User: An arginine on one helix of my target, a PepSY domain-containing protein from Gammaproteobacteria, meets both chains of an antibody Fv. What surrounds it?

Target: MPIERRQVQEKVTKLLKELSVAQQCSLSEVNRYGYTLAFVRQNENGKLAVVQLNEGILTIDDDGEIDHQPDITLRH

Starting Fv: VH: EVQLVQSGAEVKKPGSSVKVSCKASGYNKRHLIINWVRQAPGQGLEWMGEISPSVRPIFYAQKFQGRVTITADKSTSTAYMELSSLRSEDTAVYYCARLKEIGFGEYVMAYWGQGTTVTVSS VL: DIQMTQSPSSLSASVGDRVTITCRISENIGDYLAWYQQKPGKAPKLLIYAADNLADGVPSRFSGSGSGTDFTLTISSLQPEDFATYYCQHYSYYPDTFGQGTKLEIK

In silico complex, binder last:
Amino acid sequence: MPIERRQVQEKVTKLLKELSVAQQCSLSEVNRYGYTLAFVRQNENGKLAVVQLNEGILTIDDDGEIDHQPDITLRH
Amino acid sequence: EVQLVQSGAEVKKPGSSVKVSCKASGYNKRHLIINWVRQAPGQGLEWMGEISPSVRPIFYAQKFQGRVTITADKSTSTAYMELSSLRSEDTAVYYCARLKEIGFGEYVMAYWGQGTTVTVSS
Amino acid sequence: DIQMTQSPSSLSASVGDRVTITCRISENIGDYLAWYQQKPGKAPKLLIYAADNLADGVPSRFSGSGSGTDFTLTISSLQPEDFATYYCQHYSYYPDTFGQGTKLEIK
């Protein structure tokens, strides 16, 4: 099955504006490969963007660094 | 300024392998996404594959699946394309191209290396 | 797989002419289409992205139009440096595919 490139929906666009420029750059890159923003989590180091593709989870920290094995469990 | 510098021309015998390097420098976005495209003499452009070191997917055109290996070294900003079991019809100029973001999640091949001529002859 | 056909395959024109090149794609690709210029011995150069957006540093005499399956590259007043081969390329989904090229020669 070919991987289609994604476009940002209106709600995701609003959440993106609340993230750092570095996070927005990383979100754009993972979105190219099918990851979509699931939610943003506030922690003591800033905002953590959580992205999902099927059962795969990545996180993007305030510096735009991607964690390929985050300690996060999704429900539903 | 964004630059892609490729390794030099190669002359190879049928059945051997070639590995072309592509070093990216300049404009310091985090999107080191590299595509490989080749062009046989007098022919059009042919997409070979893509690598994203940061997100980690690698894609190959079906025609080259099994003969091409695309890798990258993030620490040196260098991508590599290795083509094995060379035949005379693999004689071509091999280009690397770096993607530029043109919208959220949307990318296009905007920065090109100078090309690497690979000649396969007996 | 996606079939991409450029028309014409070659074209002779004079400086000052208005030139159009078409690209027809076998499937609807929205506006995910780019145009490239390539001069002999050189790498391709991006001209147009997303069907009708001019890339940085590209002269305004170049323009793109179309969506879906039919796309056009136009050069409004041909200049000597515009004699080259032109390629369309889709990037809607993998694999990316190029048209066969249109060679634009001086008359």

Reply: All structures and binding outcomes here are model predictions, not measurements. Numbering is sequential along each chain; antibody residues carry VH or VL, and unprefixed residues are the target's.

That arginine, R32, forms a salt bridge with VH E50 and a hydrogen bond with VL Y94. The VH loops also cover its helical neighbours S28, E29 and Y33, while VL reaches the target's N-terminal loop.

User: What does VH P57A do?

Reply: The proline, in CDR-H2, rests against Y33. The edit is predicted to be beneficial, so this variant becomes the incumbent, the design that further edits build on. Alanine keeps the same contact, leaving the gain unexplained, though freeing the backbone from proline's ring may help the loop settle.

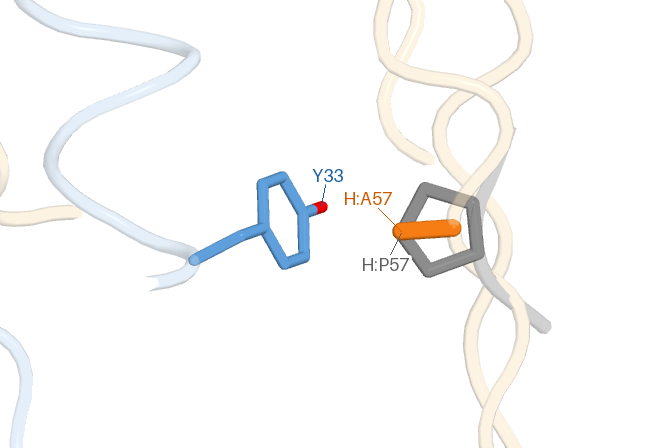
VH P57A beside Y33, with the old side chain gray, the new one orange and target residues blue. Throughout, dashed lines are the polar contacts of just the one model drawn; the text follows the consensus of the predictions, so the two can differ.

User: And VL Y94F?

Reply: This CDR-L3 tyrosine hydrogen-bonds to R32. Removing its hydroxyl is predicted to be neutral, and the incumbent stays. Phenylalanine lies against R5 and Y33, and VL Y93 picks up E4, so new packing may offset the lost bond.

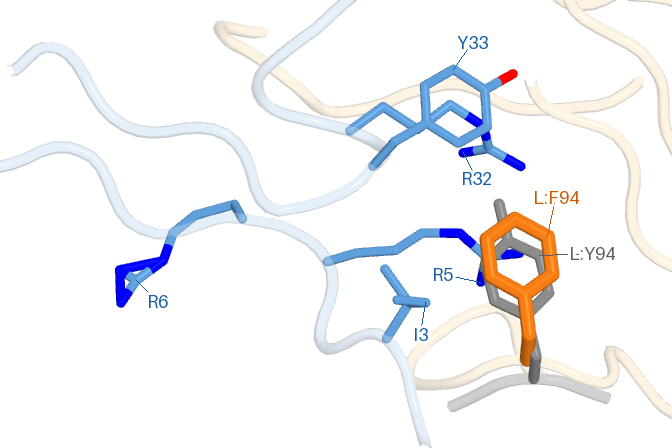
VL Y94F with I3, R5, R6, R32 and Y33.

User: What about VH I33P and S54D with VL Y32R and Y91F?

Reply: VH I33 touches E29, and the VH S54 backbone bonds to H68. VL Y32 leans on R5, which also bonds to the VL Y91 backbone. Predicted affinity falls sharply, and the edits are dropped. No reliable binding arrangement emerges. Proline could distort CDR-H1, or aspartate could repel E29, but neither is tested alone.

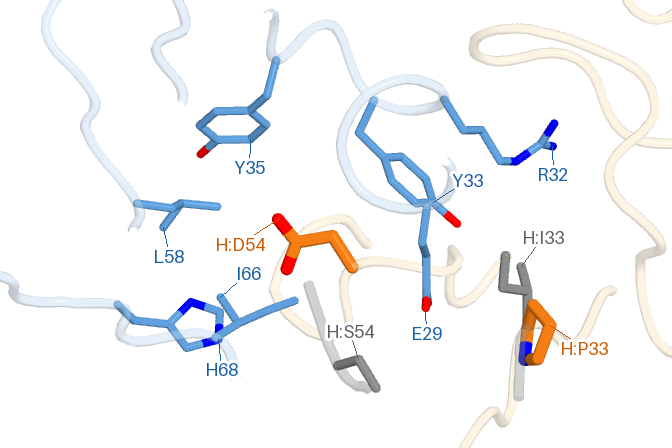
VH S54D and I33P laid onto the earlier pose, near E29, R32, Y33 and H68.

User: How about VH K29L with VL Y93R, Y94F and D96L?

Reply: In the incumbent, VH K29 in CDR-H1 and VL D96 in CDR-L3 have no stable target contact. VL Y93 grazes P2, I3 and R5, and VL Y94 bonds to R32. The variant ranks higher and becomes the incumbent.

VL F94 now packs against Y33 and VL L96 brushes R32, while VH L29 and VL R93 hold no steady contact. Elsewhere, VH R30 gains a salt bridge to E65, and VH H31 touches S26 and bonds to E29. The benefit may come indirectly from a better-seated CDR-H1, but no single edit can take the credit.

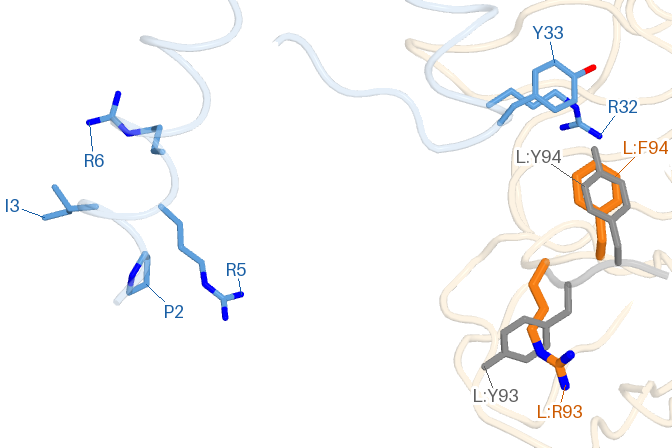
VL Y94F and Y93R with P2, I3, R5, R6, R32 and Y33.

User: What happens with VH R30K?

Reply: This CDR-H1 arginine bonds to the D63 backbone and pairs with E65. Predicted affinity is about level, so arginine stays. Lysine loses the backbone bond but keeps the salt bridge, suggesting that a positive charge suffices here.

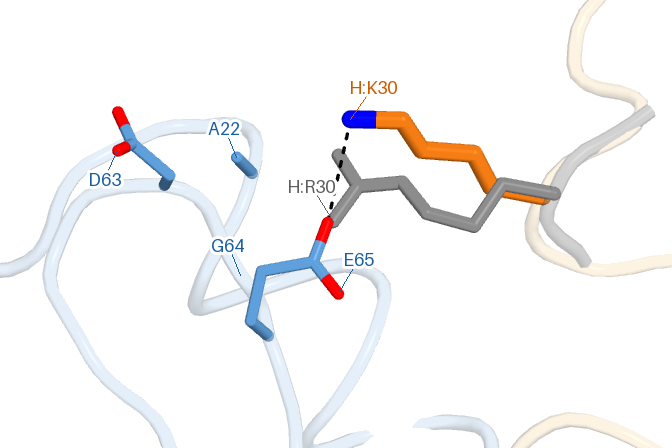
VH R30K with A22, D63, G64 and E65.

User: And VH F104Y?

Reply: The CDR-H3 phenylalanine nestles against L16, L27, S28 and N31. The variant ranks about the same and is not kept. Tyrosine retains those contacts and adds V8, so the patch appears to accept either ring.

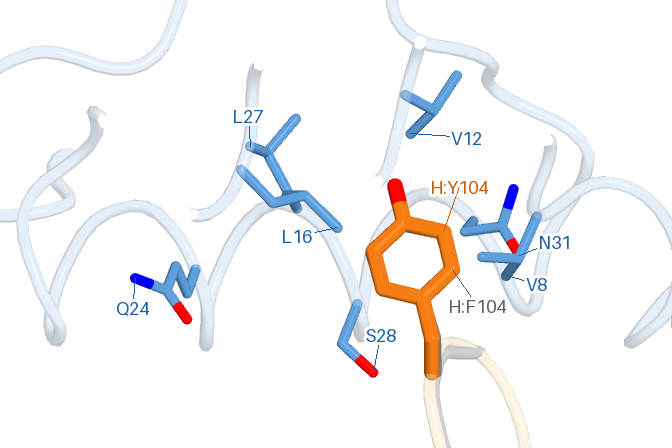
VH F104Y among V8, L16, L27, S28 and N31.

User: What about VH E101T?

Reply: This glutamate, also in CDR-H3, hydrogen-bonds to S28. The prediction is neutral, leaving the incumbent in place. Threonine only skims S28. The original bond may be worth little, as often happens when water competes for polar groups.

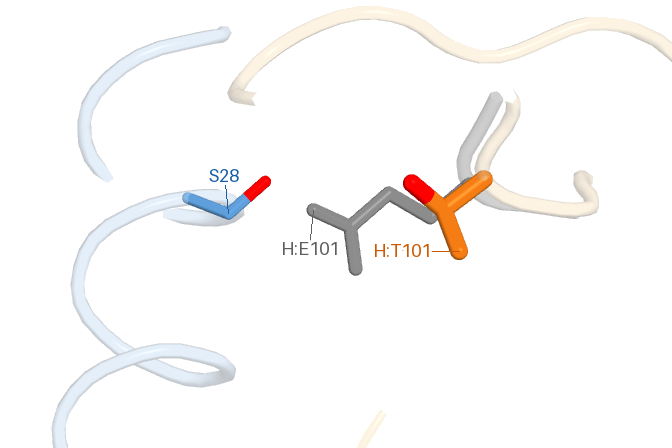
VH E101T beside S28.

User: How does VH S52K fare?

Reply: The serine, in CDR-H2, bonds to E29 and sits against Y33. The edit is predicted to be strongly deleterious and is discarded. The antibody can no longer be placed with confidence. Although lysine could in principle pair with glutamate, it is probably too long for this space against the helix.

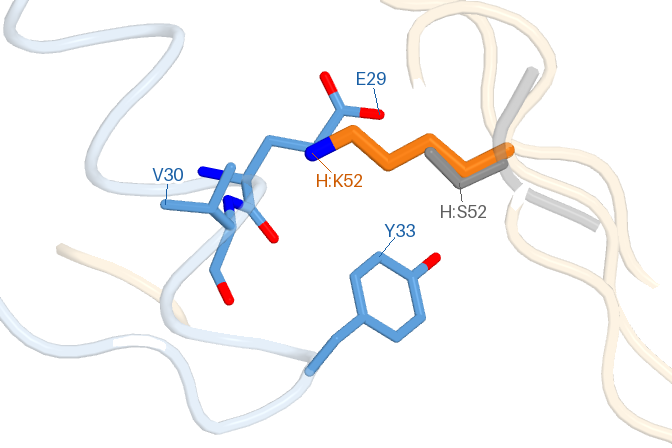
VH S52K laid onto the earlier pose, with E29, V30 and Y33.

User: And VH S54H?

Reply: This CDR-H2 serine bonds to E29 and, through its backbone, to H68. Predicted affinity rises, making this variant the incumbent. Histidine keeps the H68 bond, packs against E29 and I66, and hydrogen-bonds to S26 and the G64 backbone. VH R30 also gains contact with G64, and VH F104 with V8. The polar ring probably helps by spanning the gap between the helix and the neighbouring strand.

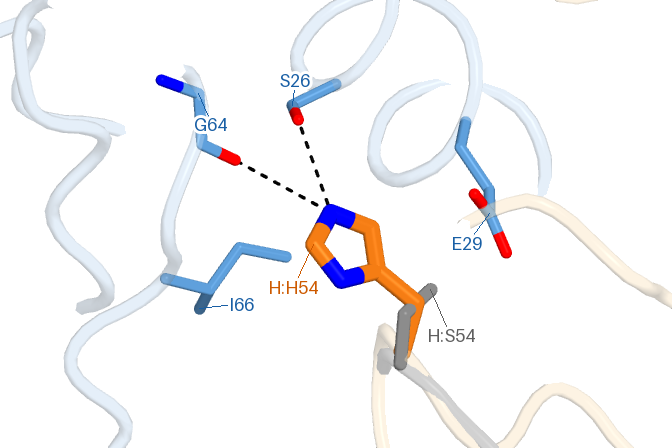
VH S54H with S26, E29, G64 and I66.

User: What does VL Y32D do?

Reply: The CDR-L1 tyrosine lies against R5 and R6. The ranking hardly moves, and tyrosine stays. Aspartate finds no lasting partner despite the nearby arginines, and VH F104 loses V8. These contacts seem to contribute little.

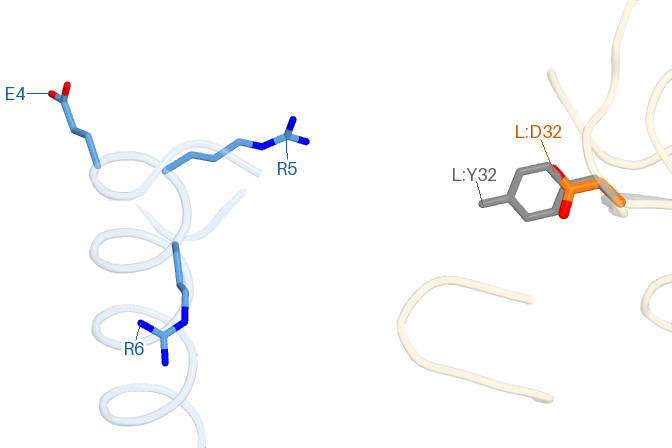
VL Y32D with E4, R5 and R6.

User: What about VH E50N, L99W and F104I with VL S92F?

Reply: VH E50 pairs with R32 and bonds to Y33, and VH L99 touches R32. VH F104 covers V8, L16, L27, S28 and N31, while VL S92 grazes I3. The variant ranks far lower and is set aside.

The antibody shifts on the target. VH N50 keeps the Y33 bond without the salt bridge, VH W99 packs against R32, VH I104 meets Q24 instead of the old patch, and VL F92 brushes R32. VH R30 loses its packing on G64, VH H54 its bond to G64, and VH F59 its contact with Y33. Losing the charge pair and the aromatic ring plausibly hurts, but their effects cannot be separated from the added bulk.

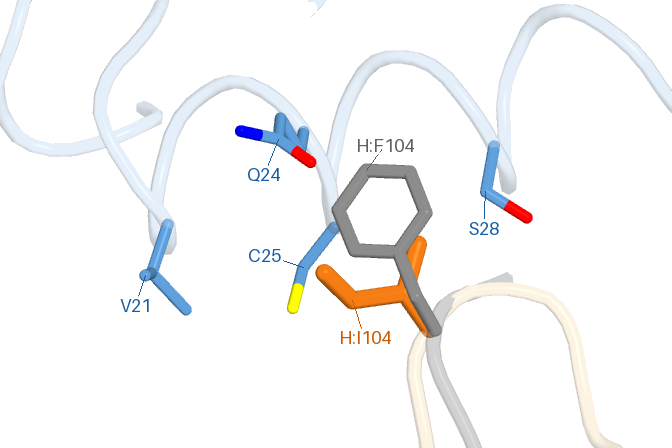
VH F104I with V21, Q24, C25 and S28, the old binder laid onto the new pose.

User: And VH S52F, L99F and G103S with VL S92T?

Reply: VH S52 engages E29 and Y33, and VH L99 touches R32. VH G103 only skims S28, as VL S92 does I3. Predicted affinity drops steeply, so the incumbent stands. There is no dependable pose to read. Crowding at VH position 52 would fit the lysine result, though the other edits may contribute.

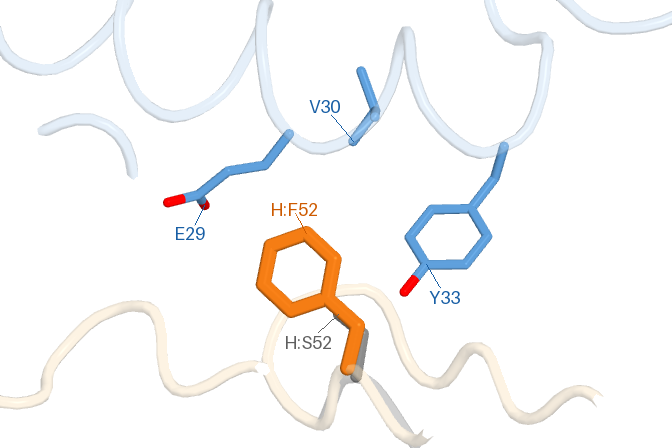
VH S52F with E29, V30 and Y33.

User: How about VL Y91F alone?

Reply: This CDR-L3 tyrosine now makes only glancing contact with I3. The edit is predicted to be neutral and is not adopted. Phenylalanine has no consistent target contact, so the hydroxyl seems dispensable.

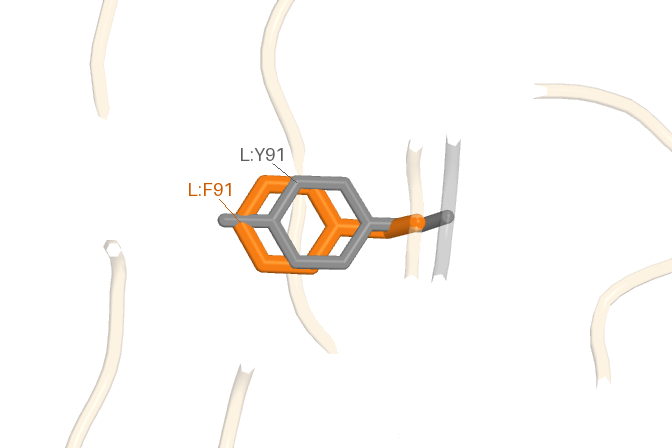
VL Y91F, with no target residue close enough to draw.

User: What does VH R30K do in this incumbent?

Reply: The arginine now bonds to the D63 and G64 backbones, packs against G64 and pairs with E65. The variant again ranks about level, and arginine remains. Lysine keeps the D63 bond and the salt bridge, which apparently is enough.

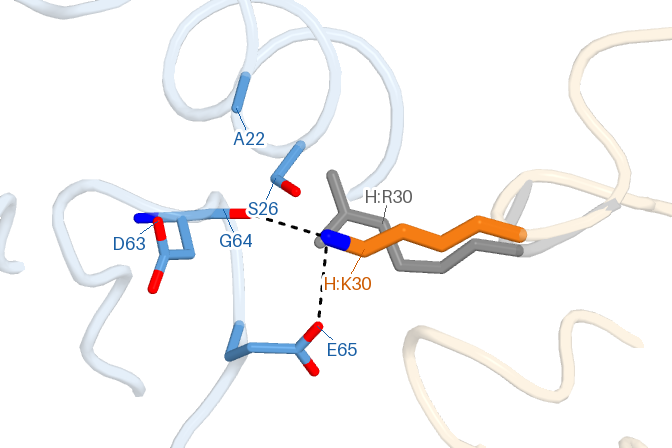
VH R30K with A22, S26, D63, G64 and E65.

User: And VH R30K and H54S with VL D31S and F94Y?

Reply: VH R30 holds D63, G64 and E65, and VH H54 reaches S26, E29, G64, I66 and H68. VL D31, in CDR-L1, has no stable contact, while VL F94 touches I3 and Y33. The combination is predicted to be deleterious and is not kept.

VH K30 retains only the salt bridge, VH S54 bonds to E29 and H68, and VH V55 loses its backbone bond to H68. VL S31 stays unengaged. VL Y94 touches I3, bonds to R32 and makes a backbone-to-backbone bond with M1. Losing histidine is the likeliest cause, since that reverses an earlier gain, but this variant does not isolate it.

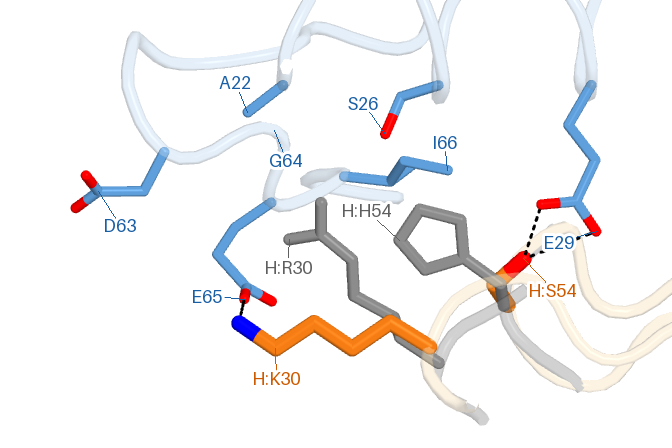
VH H54S and R30K with S26, E29, D63, G64, E65 and I66.

User: Which design ranks highest overall?

Reply: It carries VH K29L, S54H and P57A with VL Y93R, Y94F and D96L. It ranks far above the start, with a confidently predicted interface.

Its sequence: VH: EVQLVQSGAEVKKPGSSVKVSCKASGYNLRHLIINWVRQAPGQGLEWMGEISPHVRAIFYAQKFQGRVTITADKSTSTAYMELSSLRSEDTAVYYCARLKEIGFGEYVMAYWGQGTTVTVSS VL: DIQMTQSPSSLSASVGDRVTITCRISENIGDYLAWYQQKPGKAPKLLIYAADNLADGVPSRFSGSGSGTDFTLTISSLQPEDFATYYCQHYSRFPLTFGQGTKLEIK

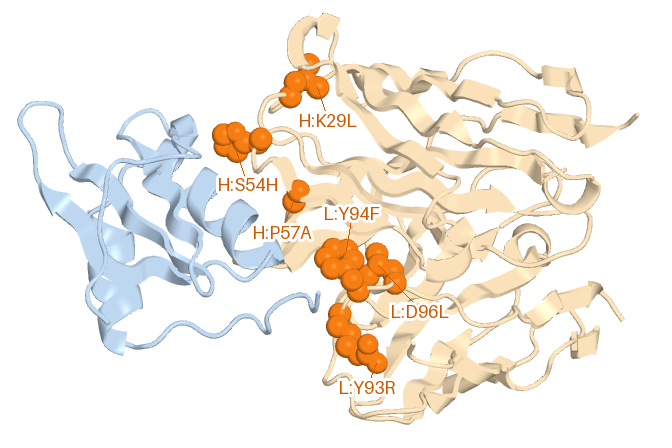
The whole final complex, with the target pale blue, the binder pale orange and side chains that differ from the start as orange spheres.

User: What does this target want from a binder?

Reply: The predictions favor a VH-led grip on the helix from S26 to Y33. That means a small hydrogen-bonding residue at VH 52, histidine at VH 54 to link helix and strand, and alanine over proline at VH 57. Arginine or lysine at VH 30 serves E65. An acid at VH 50 facing R32 and an aromatic ring at VH 104 look worth keeping, though they are only removed together, alongside other edits. VH Y107 also lines the helix but is never varied.

Single edits at VL 32, 91 and 94 and at VH 101 make little predicted difference. The predictions argue against bulk at VH 52, and against combinations that replace several helix-facing residues at once.